Sequence variants of a minibinder against a HigB family toxin

The binder covers a patch of β-strands and adjoining loops on a type II toxin-antitoxin system HigB family toxin from a Poribacteria bacterium. The patch mixes aliphatic and aromatic side chains with polar and positively charged ones. All structures and outcomes here are computed, and none was measured experimentally.

Target sequence: MQITSPQKLKDFAQRHPNSKPGLERWRELMAQANFNSIVAVREVFPHADLAKKNVPTPPGQPAREMTYTVFNIGGNKARLVTIIHYERQQVIIYKVFTHAEYEAWLKRRR

Starting binder, 71 residues: NNLSPAELRSRVEELVKERRFEDLQEFAARVARESTTGKASDTVFEALLNLIETVDDDALVNVLYAAMMIP

Folding the sequences together gives this model.
């Protein structure tokens, strides 16, 4: 799959060096893979999860729900939040969080 | 429809630089509706992907996600 914004992995690993091996392994596996669904992703990353967030939309537009695919890196060294377009084989890195940052993000209504 | 790939990329880049994300979402949607071969829609999507590498803004991510949901 093609990975968008891989610099976010490097930036997080610089701030959190013990996350680096897990993030590098995730990047390697993801780059070589051709996943077609979350089921296929979970065969390689058993703890991958889906997170849904409501996002504000302009007035007159319906509310939008975004689905993120979240990876647990190195047993809580990082939470890697992605958007996956299976048909285009594209993985977009949205955010890389500490455990505490991820829980705070998950609790936001936005 | 009549815009070249270079003109499509330039329009996307301009709208992002001006932070006109509602107009960008409308532009991407119009290109998707009018693209008979899918080439113009793919060009816009690729331009969004390239900008997301350097523009760290949730509004741009929202535009990209909306573009993914267009058939």
């Amino acid at each position: 799959m093609q990975i968008t914004s891989p610099q976010k992995l490097k930036d997080f690993a610089q701030r959190h060096p013990n996350s680096k091996p897990g993030l590098e392994r995730w990047r390697e596996l993801m780059a070589q893979a051709n996943f077609n669904s979350i089921v296929a992703v979970r065969e390689v990353f058993p703890h991958a999860d889906l997170a849904k967030k409501n996002v504000p939309t302009p007035p007159g537009q319906p509310a939008r729900e975004m689905t993120y695919t979240v990876f647990n890196i190195g047993g809580n060294k990082a939470r890697l939040v992605t958007i996956i377009h299976y048909e285009r084989q594209q993985v977009i890195i949205y955010k890389v969080f500490t455990h505490a940052e991820y829980e705070a993000w998950l609790k936001r209504r936005r | 429809n009549n815009l070249s790939p270079a003109e499509l990329r330039s329009r996307v880049e301009e709208l992002v630089k001006e932070r006109r994300f509602e107009d960008l979402q409308e532009f991407a949607a119009r290109v998707a509706r009018e693209s008979t071969t899918g080439k113009a829609s793919d060009t816009v999507f690729e331009a969004l992907l390239n900008l997301i590498e350097t523009v760290d803004d949730d509004a741009l991510v929202n535009v990209l996600y909306a573009a993914m949901m267009i058939p």

Initially, binder helix 3 sets Phe45 against target His85 and Arg88, and Leu49 against target Thr4, Gln90 and Ile92. Binder helix 4 adds nonpolar contacts through Val61, Leu64, Tyr65 and Met68. Binder Asp42, Asp56 and Asp58 form salt bridges with target Arg88, Lys8 and Lys95, respectively. Each step mutates the running best binder and is compared with it.

Step 1, Lys17 to Arg with Met68 to Leu, underperforms in silico. Binder position 17, in helix 1, has no stable target contact in either form. The shorter leucine only grazes target Ile83, His85 and Ile92, whereas methionine rested on the first two. The binder shifts, and its Asp58 leaves target Tyr94.

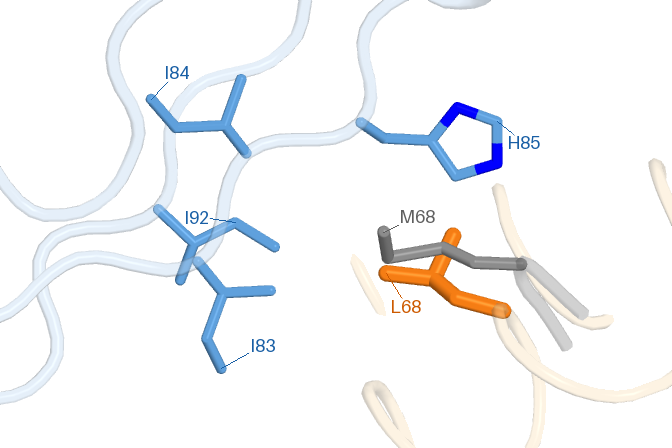
Met68 to Leu near target Ile83, His85 and Ile92, with the old side chain gray, the new one orange and target residues blue. In every panel, a dashed line is a polar contact in that particular model; only those that persist from model to model count as bonds in the text.

Step 2, Leu49 to Ile with Met68 to Leu, is disfavored by the calculation. The binder docks differently, with its residue 49 exchanging target Thr4, Gln90 and Ile92 for Tyr94. Binder Leu68 makes a backbone hydrogen bond to target His85 in place of methionine's packing.

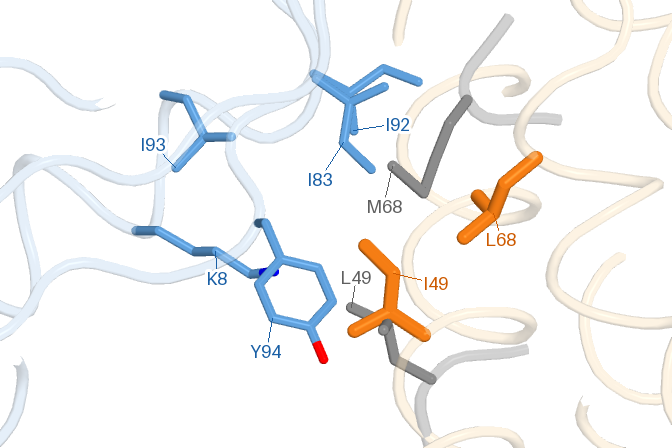
Leu49 to Ile and Met68 to Leu near target Ile83, Ile92 and Tyr94, with the old binder superposed on the new pose.

Step 3, Ser41 to Lys in helix 3, is predicted to improve binding and gives the new running best. Neither residue touches the target consistently, so the contacts do not explain the gain.

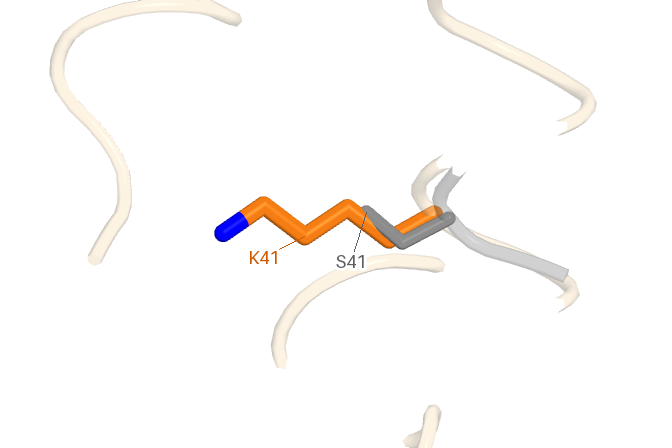
Ser41 to Lys, with no target residue near enough to draw.

Step 4, Glu22 to Arg in helix 2 with Glu53 to Gln in helix 3, is inferior by the score. The arginine hydrogen-bonds to the backbone of target Pro59, and the glutamine to target Ser5 and Lys8. However, the binder shifts: its Asp42 loses the salt bridge, its Phe45 leaves target His85 and Arg88, and its Lys41 approaches that like-charged arginine. These costs probably outweigh the new bonds.

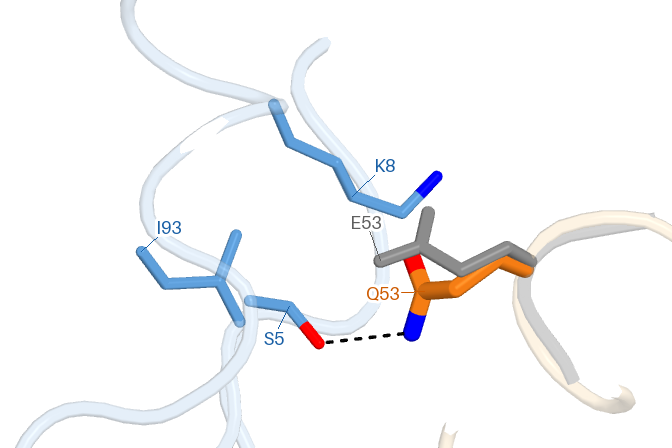
Glu53 to Gln near target Ser5 and Lys8, with the old binder superposed on the new pose.

Step 5, Asp42 to Trp with Glu53 to Tyr, is strongly disfavored by the calculation. The aspartate paired with target Arg88, and the glutamate met target Thr4 and the Ser5 backbone. The variant cannot be placed reliably, so its contacts are unknown, although tryptophan cannot supply a salt bridge.

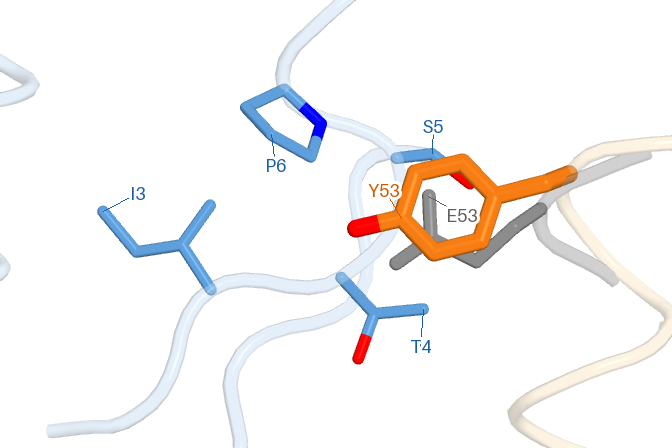
Glu53 to Tyr near target Thr4 and Ser5, with the variant superposed on the earlier pose.

Step 6, Glu53 to Leu with Asp56 to Tyr in the following loop, is predicted to impair binding greatly. It removes the carboxylates that engaged the target's Ser5 backbone and Lys8. Again the placement is too uncertain to assign new contacts.

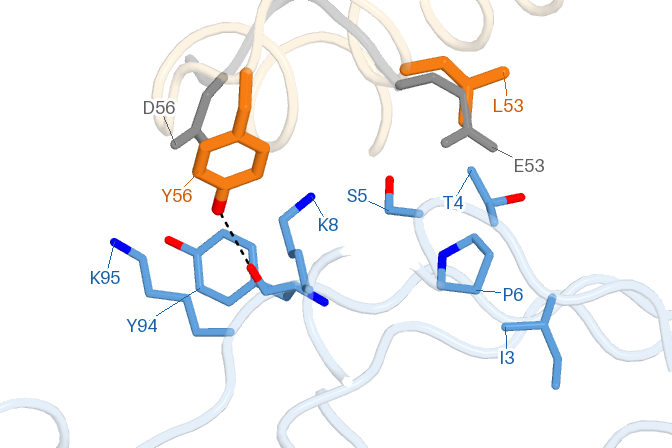
Glu53 to Leu and Asp56 to Tyr near target Ser5, Lys8 and Tyr94.

Step 7, Ser35 to Asp in a loop with Asn50 to Lys in helix 3, is far superior by the score, and both mutations are carried forward. Neither position holds a target contact before or after, so the effect appears indirect and cannot be assigned to one of them. As the binder shifts, its Gln25 hydrogen-bonds to target Arg64, its Phe45 reaches target Gln90 and its Asp57 pairs with target Lys95. Binder Glu53 gives up target Thr4 and the Ser5 backbone, and binder Asp56 releases target Lys8.

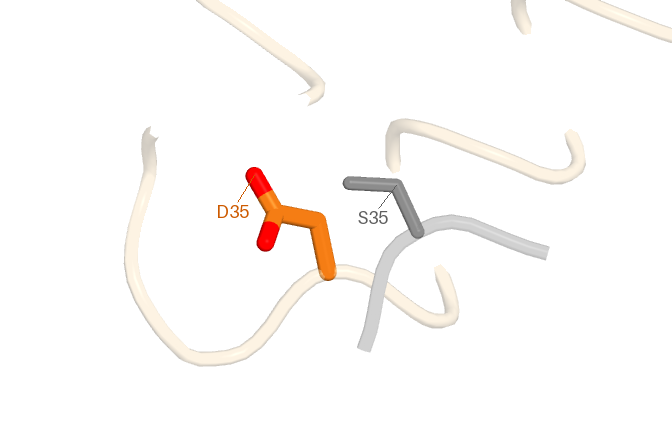
Ser35 to Asp, with no target residue near enough to draw.

Step 8, Phe45 to Trp, leaves the score about level and is not kept. The larger ring covers the same target His85, Arg88 and Gln90, suggesting that either aromatic face suits these side chains.

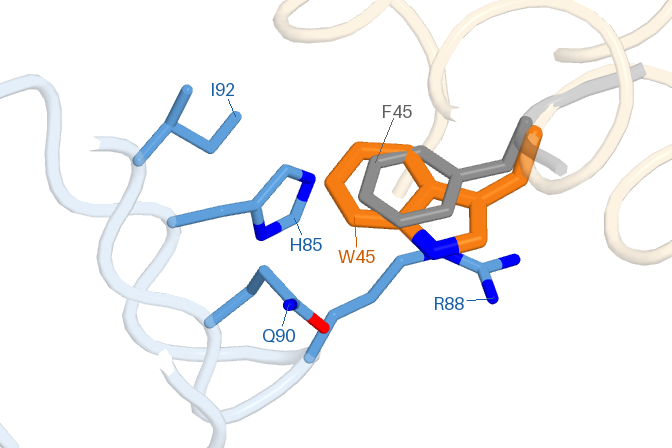
Phe45 to Trp near target His85, Arg88 and Gln90.

Step 9, Met68 to Leu with Ile70 to Leu in the C-terminal loop, underperforms greatly in silico. Binder residue 68 keeps target His85 but loses Ile83 and Ile84. Binder residue 70 trades backbone hydrogen bonds with target His85 and Arg88 for packing against Arg64, and the pose shifts. Isoleucine may help position that stretch of backbone.

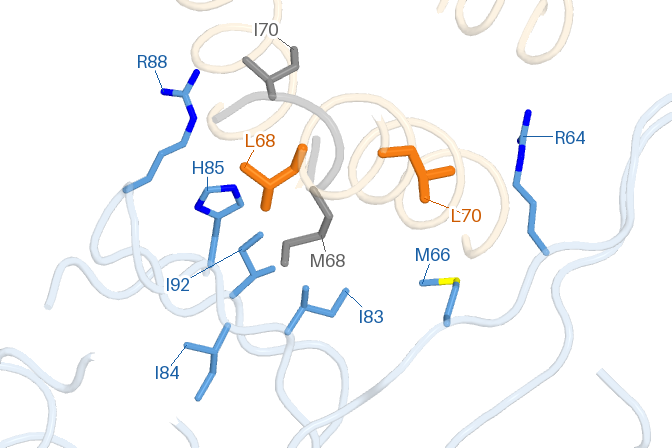
Met68 to Leu and Ile70 to Leu near target Arg64, Ile83, His85 and Arg88.

Step 10, Glu22 to Asn with Glu53 to Tyr, is far inferior by the score. Binder residue 22 loses target Gln61, while the tyrosine lies against target Thr4 and Ser5 and bonds to the latter's backbone. The binder shifts, withdrawing its Phe45 and Leu49 from target Gln90 and breaking its Asp57 salt bridge, which may explain the decline.

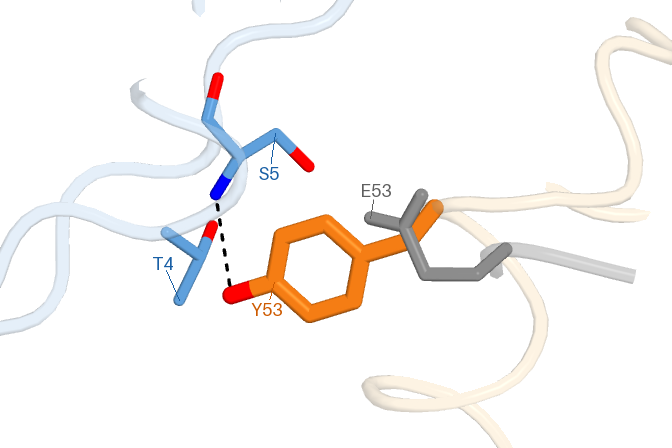
Glu53 to Tyr near target Thr4 and Ser5.

Step 11 combines Phe21 to Glu in helix 2 with Ile70 to Val, and the calculation strongly disfavors it. Binder position 21 has no lasting contact either way, while the smaller valine lacks isoleucine's backbone bonds to target His85 and Arg88. The binder moves, also losing its Gln25 hydrogen bond and Asp57 salt bridge.

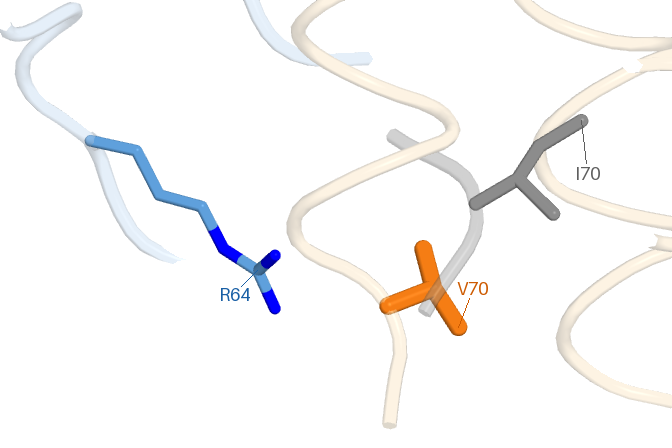
Ile70 to Val near target Arg64, with the old binder superposed on the new pose.

Step 12, Glu22 to Leu with Leu49 to Trp, is predicted to impair binding severely. Binder residue 22 moves from target Gln61 to Pro56 and Thr57. The tryptophan keeps target Gln90 and Ile92 and adds Thr4 and Val91. Its bulk may displace the binder, which loses all three contacts gained in step 7.

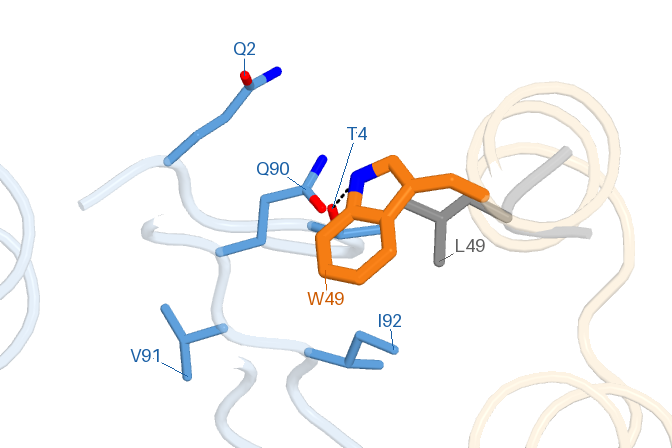
Leu49 to Trp near target Thr4, Gln90, Val91 and Ile92.

Step 13, Asn62 to His with Met68 to Leu, both in helix 4, roughly ties with the running best in silico and is not adopted. The histidine merely brushes target Val55 and Pro56, losing asparagine's bond to the Pro56 backbone. Here the leucine does sit against target Met66, Ile83 and His85, so its fit seems to depend on the accompanying mutation.

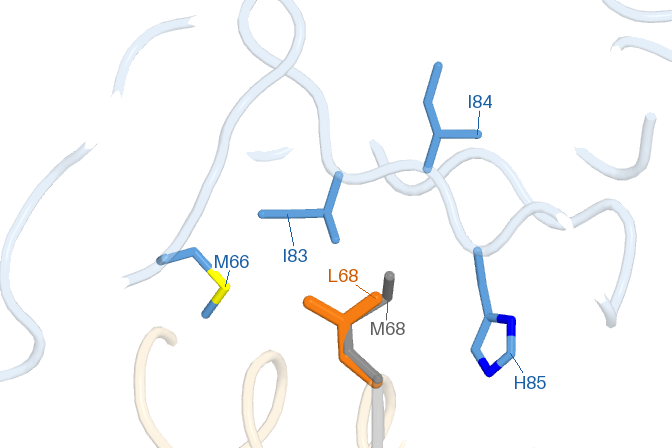
Met68 to Leu near target Met66, Ile83 and His85.

Step 14, Glu53 to His with Leu64 to Ala in helix 4, outperforms the running best in silico and replaces it. Histidine retains a hydrogen bond to target Ser5 and adds packing against Thr4 and Ser5. Alanine largely surrenders leucine's contact with target Ile83 and Ile92, while binder Ile52 now reaches target Ile92. The polar ring may suit its small hydroxyl-bearing neighbors, or alanine may let the helices settle, but neither effect is isolated.

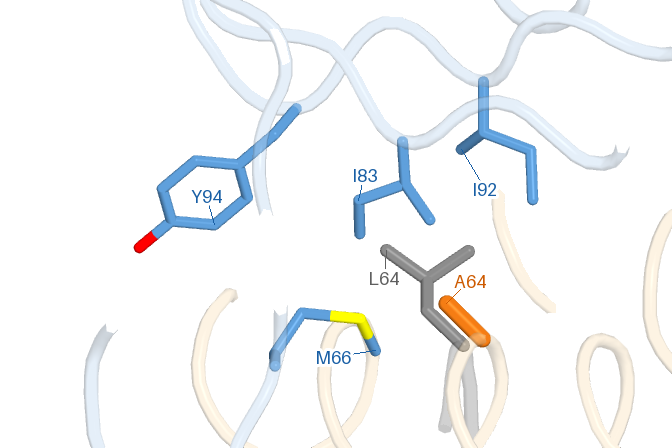
Leu64 to Ala near target Met66, Ile83 and Ile92.

Step 15, Asp42 to Trp with Met68 to Tyr, is markedly inferior by the score. Tryptophan forfeits the salt bridge and only skims target Arg88 and Gln90. Tyrosine keeps target Ile83 but loses Ile84 and His85, perhaps because a rigid ring follows the strand less well than flexible methionine.

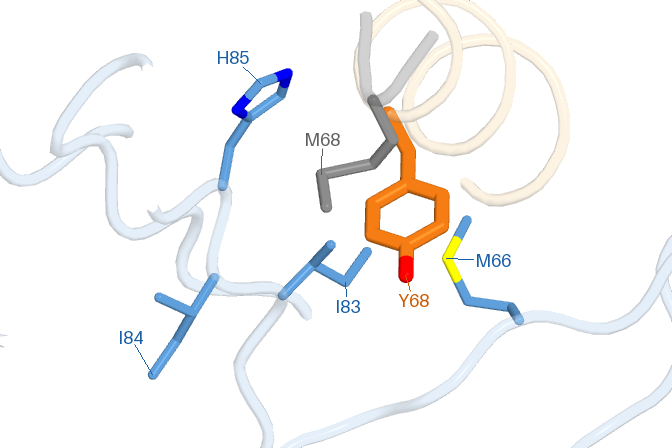
Met68 to Tyr near target Ile83, Ile84 and His85.

Step 16, Phe45 to Arg with Tyr65 to Phe, underperforms in silico by a wide margin. Binder residue 65 still lies against target Val55, Arg64 and Met66. The new arginine loses target His85 and Gln90 and puts positive charge beside target Arg88, making it the likelier cause.

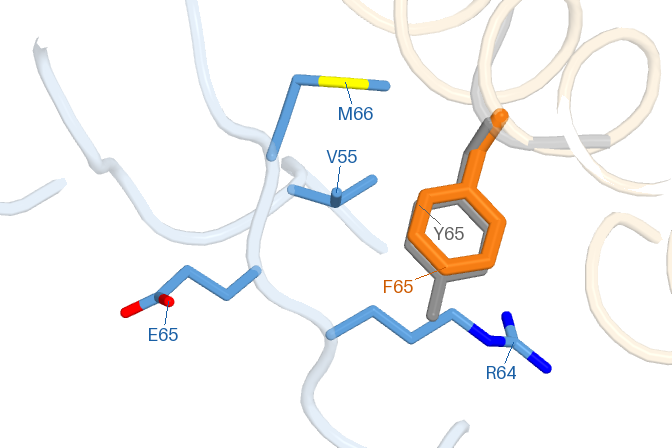
Tyr65 to Phe near target Val55, Arg64 and Met66.

The best design overall comes from step 14 and is far superior to the start by the score, with a confidently predicted interface. It carries Ser35 to Asp, Ser41 to Lys, Asn50 to Lys, Glu53 to His and Leu64 to Ala.

Final binder: NNLSPAELRSRVEELVKERRFEDLQEFAARVAREDTTGKAKDTVFEALLKLIHTVDDDALVNVAYAAMMIP

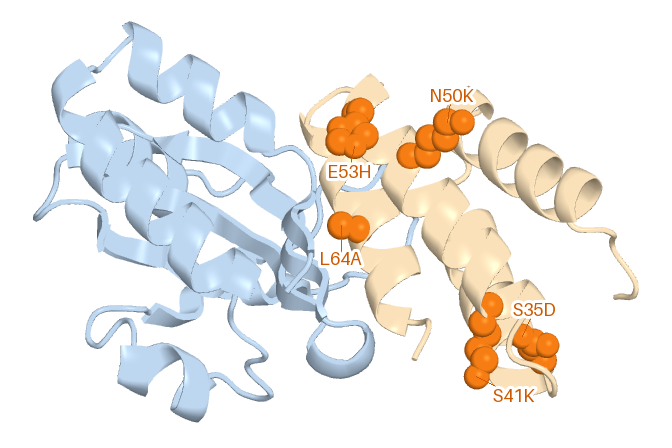
The whole final complex, with the target pale blue, the binder pale orange and side chains that differ from the start as orange spheres.

On binder helix 3, the predictions favor an acid at 42 facing target Arg88, an aromatic ring at 45 over target His85, Arg88 and Gln90, and leucine at 49 against target Gln90 and Ile92. Histidine at 53, beside target Thr4 and Ser5, is favored together with alanine at 64. Further along, the preferred binder keeps Val61 and an aromatic residue at 65 on target Val55 and Met66, flexible Met68 along target Ile83 to His85, and Ile70 with its backbone bonded to target His85. Its Gln25 and Asp57 engage target Arg64 and Lys95, and its Asp35, Lys41 and Lys50 lie outside the contacts.

The predictions argue against positive charge near target Arg88 and, on the evidence of paired mutations only, against tryptophan at binder position 42, isoleucine or tryptophan at 49, tyrosine at 53 or 68, and replacement of Ile70. Extra local contacts tend not to be favored when they cost the binder its modelled hold on target His85, Arg88 and Gln90.